An exposed β-strand poses a double chemical problem: its backbone needs hydrogen-bonding partners, while the side chains around it, some oily and some charged, need compatible neighbours. The BppU N-terminal domain-containing protein presented such a site to a 65-residue minibinder. All structures and binding outcomes described here were computed rather than measured.

Target sequence: MNNIRFGGIPYLHLDVYQGHDHVFNIQVEDDSTKEIIRYQEGTLTCKVRRNNPQGGVVLILTPVFNNDTNCVDLLFNSEDTTGVMFSYDNIMEETFYYDIRLDHDEKDEVVCYGDLTMKAGCSQ

Starting binder: SDELEELRNRYPVLDERYSRIILVLDKNGSLYLKAVEVEVEYLDEDGEIQTVVIRYEGPPREENQ

The two are predicted to dock like this:
């Protein structure tokens, strides 16, 4: 259960390999209509931070709605993660903190949050 | 209740990753997690690679307030 929490703002642990393409599909359903909510580009933001949830930003992602999957795609492109510097030389992984925020109307809401473990891929 | 842990105890798991995150926007404008799907690749008892999707559903936290 440490990886997933229900109730309140959703908590999710993510794992990515540095230098590899990753996508996480996020689907939002309107409880009243049972329809999938389509988000316009630019209304979602994901920031990844070092050390703690208030730490320095190491990566900014812009999730986009994918009409083929009917989901918001949170993309960790290889180019983006390759640019992230780990805190120490030769460590095999580092854990960061992220949230996904929705900016709608006059509100800025946290969609979900968690930690993100970035693993050194095939770099050696 | 933890299907992934039971699978890990029974079979060698080769890979596990989130494949889909399902949220619900309730009538009050609040978001909550409905379900998460985890894709798991493992070796079965015959030594063949199998892939399953395990869906973790939480009950709706309907507070009616």
């Amino acid at each position: 259960m440490n990886n997933i929490r229900f109730g309140g703002i959703p908590y999710l642990h993510l794992d990515v390999y540095q230098g590899h393409d990753h996508v996480f599909n996020i689907q939002v359903e309107d409880d009243s209509t049972k329809e999938i909510i389509r988000y316009q580009e630019g209304t979602l933001t994901c920031k990844v931070r070092r050390n703690n949830p208030q730490g320095g930003v190491v990566l900014i992602l812009t999730p986009v709605f994918n009409n083929d999957t009917n989901c918001v795609d949170l993309l960790f492109n290889s180019e983006d993660t390759t640019g992230v510097m780990f805190s120490y030389d030769n460590i095999m992984e580092e854990t960061f903190y992220y949230d996904i925020r929705l900016d709608h109307d006059e509100k800025d809401e946290v969609v979900c949050y968690g930690d993100l473990t970035m693993k050194a891929g095939c770099s050696q | 209740s933890d299907e992934l842990e039971e699978l890990r105890n029974r079979y060698p798991v080769l890979d596990e990753r989130y494949s889909r995150i399902i949220l619900v926007l309730d009538k009050n404008g609040s978001l909550y997690l409905k379900a998460v799907e985890v894709e798991v690749e493992y070796l079965d008892e015959d030594g063949e690679i199998q892939t399953v999707v395990i869906r973790y559903e939480g009950p709706p936290r309907e507070e009616n307030q």

In the starting model, binder Ile21, Leu23 and Leu25 paired their backbones with target Asn25, Gln27, Glu29 and Asp31. On the binder's second strand, Leu33 rested against target Phe6 and Pro10, and Lys34 formed a salt bridge with target Glu29. Each design was made from, and compared with, the best one so far, called the baseline.

## Design 1: V24I

In silico, the V24I variant's affinity improved over the starting baseline. This first-strand position lay against target Asp31 both before and after, while binder Leu23 lost touch with target Val28. Isoleucine keeps valine's strand-favoring branch and adds a carbon, but the contacts did not explain the gain. The swap was carried forward.

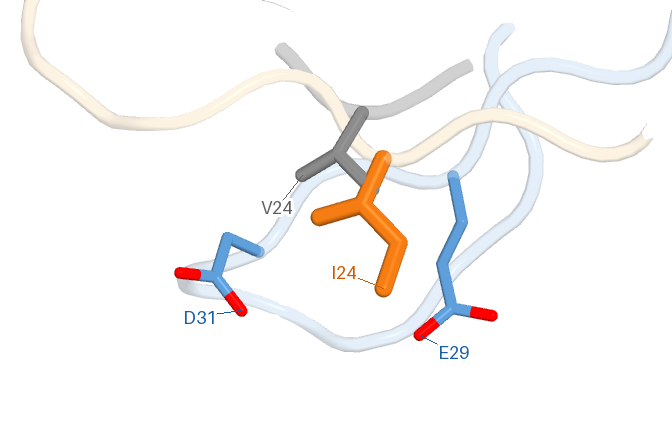
V24I beside target Glu29 and Asp31, with the old side chain gray, the new one orange and target residues blue. Dashes in these pictures mark polar contacts in a single prediction; the text counts only contacts that most of the models share.

## Design 2: L25E

The predicted effect of L25E was unfavorable for binding. Glutamate kept leucine's backbone bonds to target Glu29 and Asp31 and its contact with Ile37, and binder Tyr18 and Leu23 even gained contacts. The likely cost was a negative charge beside an oily side chain and acidic neighbours. Leu25 stayed.

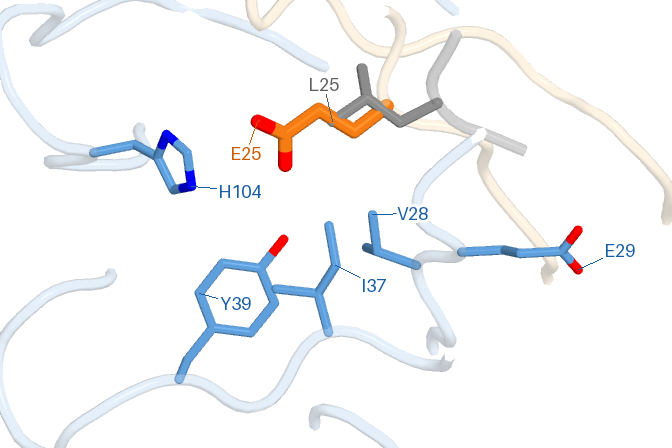
L25E among target Val28, Glu29, Ile37, Tyr39 and His104.

## Design 3: L23H

The swap L23H brought a steep decline in predicted binding. Leucine had touched target Pro10 while its backbone paired with Gln27 and Glu29. With histidine, the binder could not be placed reliably, suggesting that a polar ring suited the middle of this paired strand poorly.

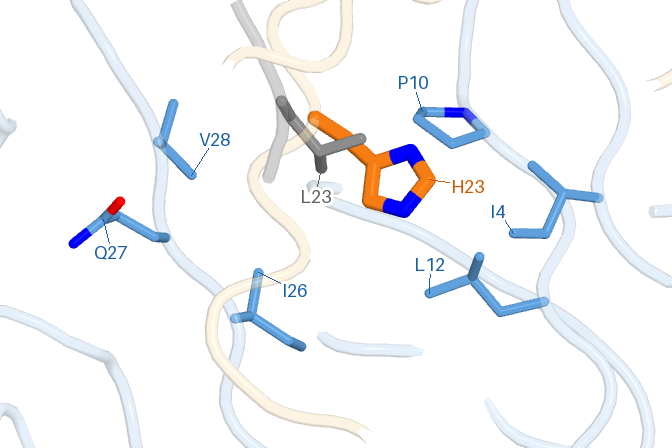
L23H laid onto the earlier pose, near target Pro10, Ile26, Gln27 and Val28.

## Design 4: I21Y, L23V, L31I, R61P

With I21Y, L23V, L31I and R61P, the binder was predicted to rank far below the baseline. Binder Ile21 had met target Leu12 and Phe24, both leucines had met target Pro10, and the loop arginine had formed a salt bridge with target Asp31. No dependable complex emerged. Reshaped packing or the missing charge could have been responsible.

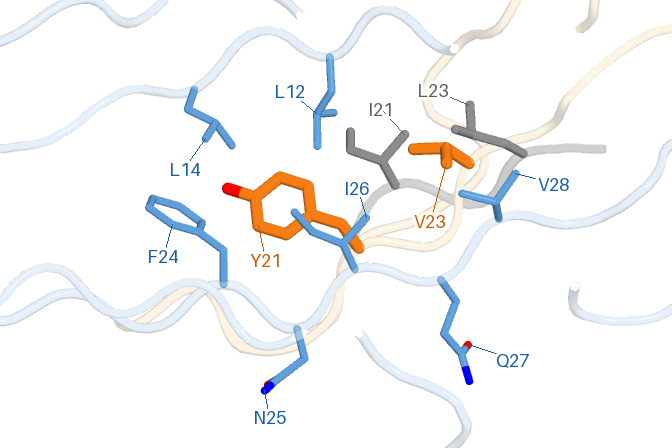
I21Y and L23V near target Leu12, Phe24, Ile26 and Val28.

## Design 5: L33G

As a result of L33G, computed affinity fell sharply. This second-strand leucine had covered target Ile4 and Phe6, and without it the binding arrangement became uncertain. Glycine probably both uncovered that hydrophobic patch and loosened the strand.

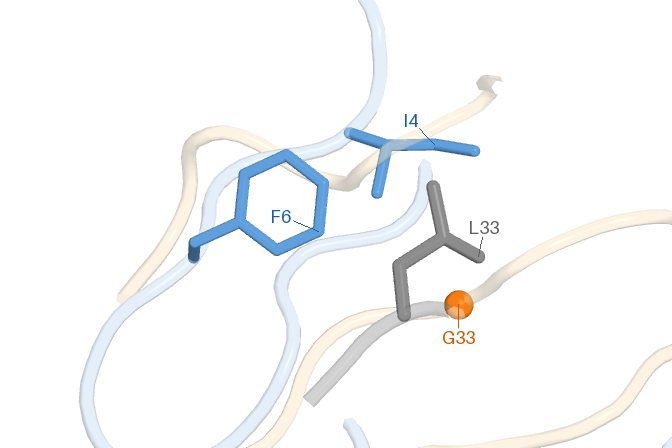
L33G laid onto the earlier pose, beside target Ile4 and Phe6.

## Design 6: R17N, R20S, I24K, P59D

The variant carrying R17N, R20S, I24K and P59D showed greatly reduced binding in the model. The original residues had, respectively, grazed target His22 and leaned on target Asn25 and Cys71, on Asp31, and on Phe6. The new contacts could not be trusted. Aspartate is a poor partner for an aromatic face, but no swap could be singled out.

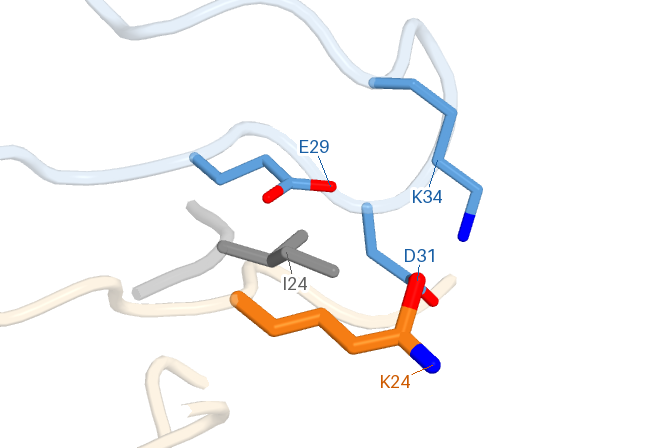
I24K beside target Glu29, Asp31 and Lys34.

## Design 7: Y56E

In silico, the Y56E variant's affinity was on par with the baseline. This third-strand tyrosine had only brushed target Met1, and glutamate found no lasting partner, although binder Leu23 regained target Val28. The ring apparently contributed little. The swap was not kept.

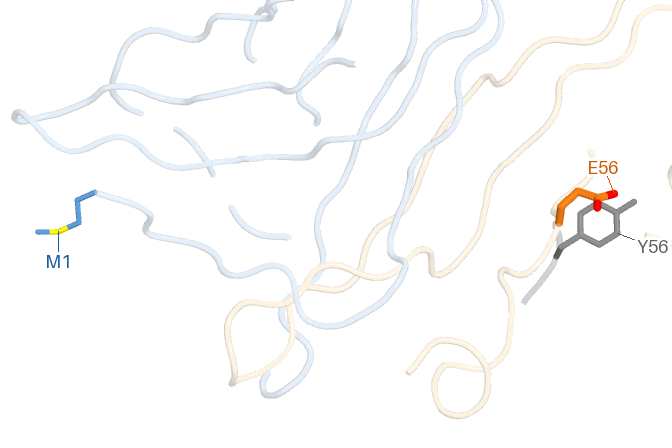
Y56E near target Met1.

## Design 8: I22N

The predicted effect of I22N was roughly neutral. On the first strand, a glancing contact with target Gln27 became a hydrogen bond, and binder Leu23 picked up target Leu12 and Val28. An exposed hydrogen bond often merely replaces one with water, which may explain the lack of benefit. Ile22 remained.

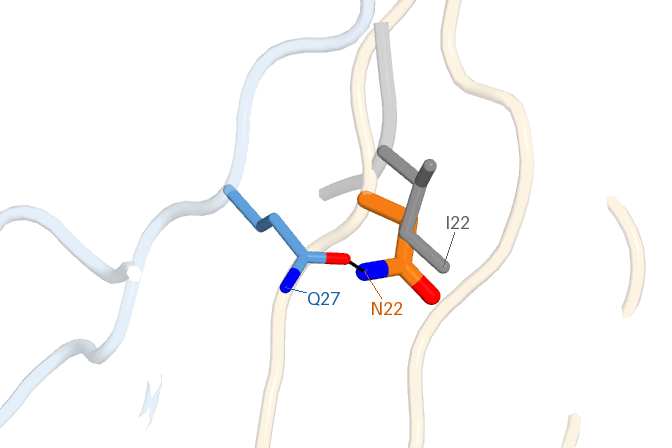
I22N beside target Gln27.

## Design 9: R20V, I21V, L23E, L25K

Together, R20V, I21V, L23E and L25K produced a large decline in expected binding. This stretch had run along target Asn25 to Asp31, and the variant had no convincing placement. Charges replaced the leucines that had faced target Pro10 and Ile37, a plausible penalty, though inseparable from the effects of the valines.

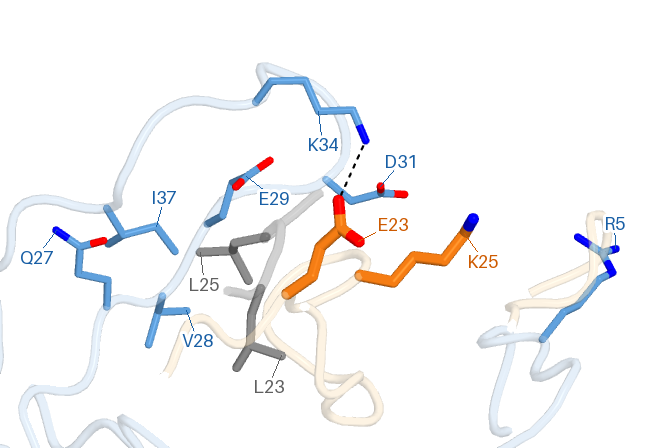
L23E and L25K near target Gln27, Val28, Glu29, Asp31 and Ile37.

## Design 10: R20H, L25Y, K27Y, Y32F

With R20H, L25Y, K27Y and Y32F, the binder ranked below the baseline in the predictions. Binder Lys27 and Tyr32 had lacked regular target partners, whereas Arg20 had lain against target Asn25 and Cys71, and Leu25 against target Ile37. That made positions 20 and 25 the likelier causes, but the new complex was too uncertain to tell.

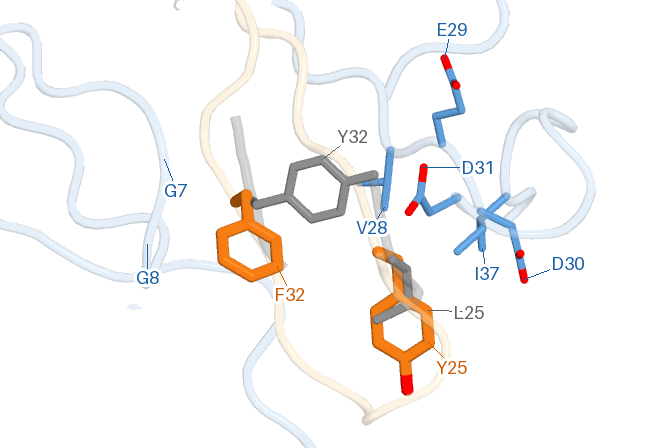
L25Y and Y32F with target Gly7, Gly8, Glu29, Asp31 and Ile37.

## Design 11: I21Q

Following I21Q, modelled affinity decreased. Isoleucine had nestled against target Leu12 and Phe24, its backbone bonded to Asn25 and Gln27. The variant's position on the target was unresolved. Burying an amide among hydrocarbons presumably cost hydration without offering much in return.

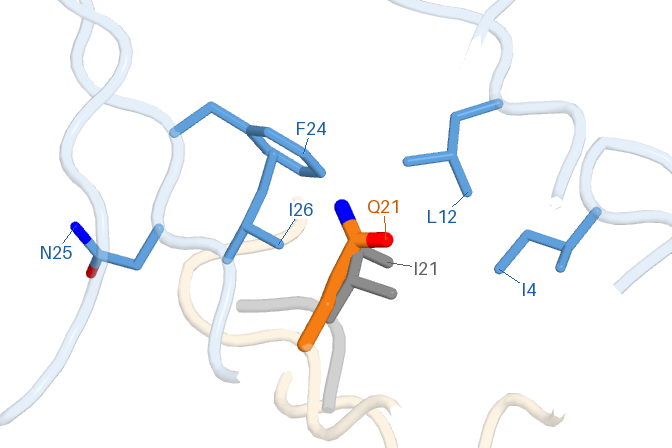
I21Q laid onto the earlier pose, near target Leu12, Phe24 and Ile26.

## Design 12: L25G

The L25G variant showed reduced predicted binding. Glycine could in principle keep the backbone bonds to target Glu29 and Asp31, but it had no side chain to offer target Ile37, and no reliable arrangement was found. Taken with L25E, this suggested that leucine's nonpolar bulk mattered.

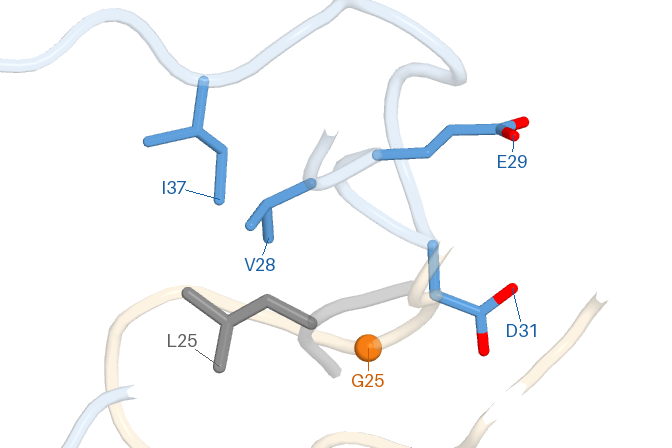
L25G near target Val28, Glu29, Asp31 and Ile37.

## Design 13: Y56L

In silico, Y56L raised affinity far above the baseline. Leucine gave up tyrosine's faint contact with target Met1 and made no persistent one itself. The binder shifted, however, and its Arg20 gained a hydrogen bond to target Asn25. Since glutamate here had been neutral, removing the ring seemed insufficient, and leucine may have helped indirectly through the binder's own packing. This became the baseline.

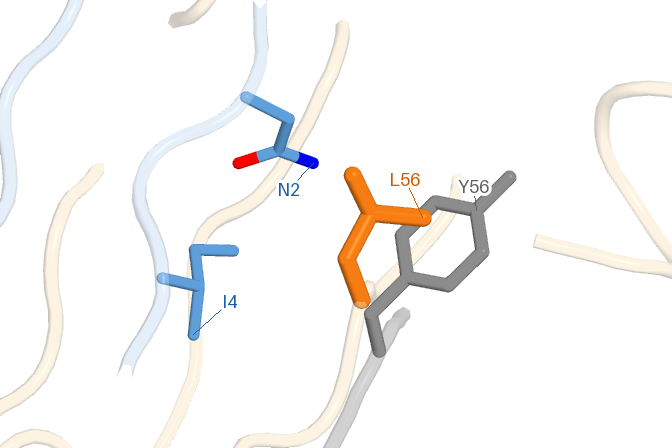
Y56L, with the old binder laid onto the new pose, near target Asn2 and Ile4.

## Design 14: R17S, S19H, K34Y, L56I

The predicted effect of R17S, S19H, K34Y and L56I was strongly unfavorable. The binder moved, and its Ser17 and His19 gained backbone bonds to target Val23, while position 56 still lacked a steady partner. Yet the salt bridge from binder Lys34 to target Glu29 vanished, binder Arg20 no longer leaned on target Asn25 and Cys71, and binder Ile21 left target Ile26. Extra strand pairing apparently could not offset these losses.

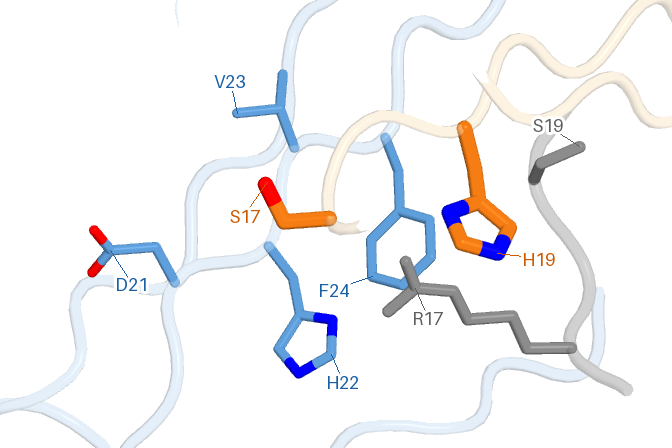
S19H and R17S beside target Asp21, His22, Val23 and Phe24.

## Design 15: R17Q

The swap R17Q led to a decline in computed binding. The first-strand arginine had rested on target His22, whereas glutamine held no contact. As the binder shifted, its Ser19 and Arg20 lost their hydrogen bonds to target Asn25, despite new packing against target Ile26 and Gln27. Arginine may have helped keep this end of the strand aligned, and it was retained.

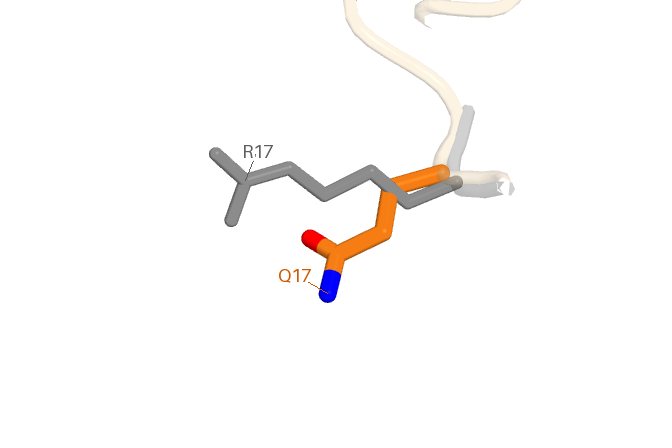
R17Q, with the old binder laid onto the new pose and no target residue near enough to draw.

## Design 16: E16V, Y18P, S19K, R61Y

The variant with E16V, Y18P, S19K and R61Y showed improved predicted binding. Previously unengaged, position 16 gained a backbone hydrogen bond to target Asn3. Binder Pro18 touched target Ile4, Leu12 and Leu14, where tyrosine had reached only Leu12, and Lys19 preserved the backbone bond to target Asn25. In the binder's loop, Tyr61 replaced the salt bridge to target Asp31 with a hydrogen bond and packing. Binder Val36 and Leu56 also reached target Phe6. Broader hydrophobic coverage may explain the gain, which could be credited only to the set. All four swaps were kept.

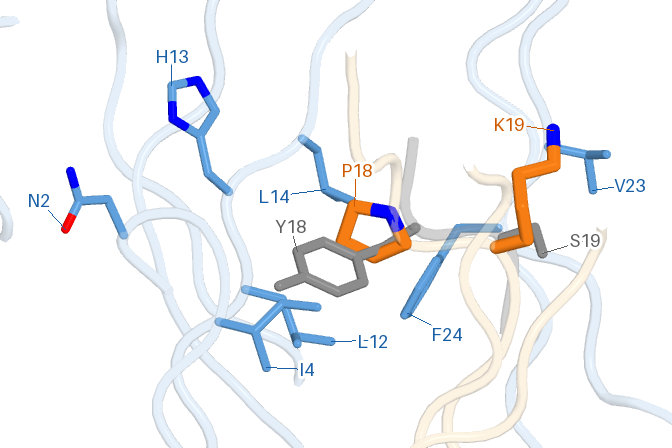
Y18P and S19K near target Ile4, Leu12, Leu14 and Phe24.

## What the site favored

Design 16 was the best overall and was predicted to bind far better than the start. It carried E16V, Y18P, S19K, V24I, Y56L and R61Y.

Final binder: SDELEELRNRYPVLDVRPKRIILILDKNGSLYLKAVEVEVEYLDEDGEIQTVVIRLEGPPYEENQ

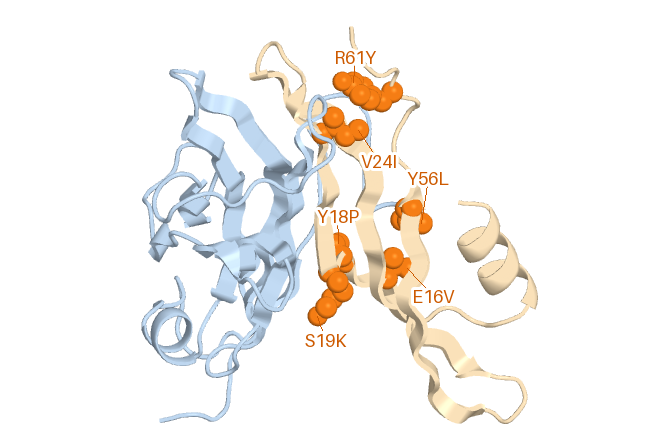
The final complex, with the target pale blue, the binder pale orange and side chains that differ from the start as orange spheres.

The predictions favored a binder strand whose positions 19, 21, 23 and 25 paired with the target backbone from Asn25 to Asp31. They also favored aliphatic side chains on and beside that strand. In the confidently modelled final complex, binder Ile21 sat among target Leu12, Phe24 and Ile26, Leu23 met target Val111, Leu25 met target Ile37, and Leu33 covered target Phe6 and Pro10. Arginine was preferred to glutamine at binder position 17, and leucine to tyrosine or glutamate at 56. The binder's Pro18, Arg20, Lys34 and Tyr61 supplied packing and polar contacts, although none was tested alone.

The swaps to avoid, by these predictions, were polar or charged residues at binder positions 21, 23 and 25, and glycine at 25 or 33. Added hydrogen bonds did not guarantee a gain, and every favored design kept the nonpolar side chains at those four positions.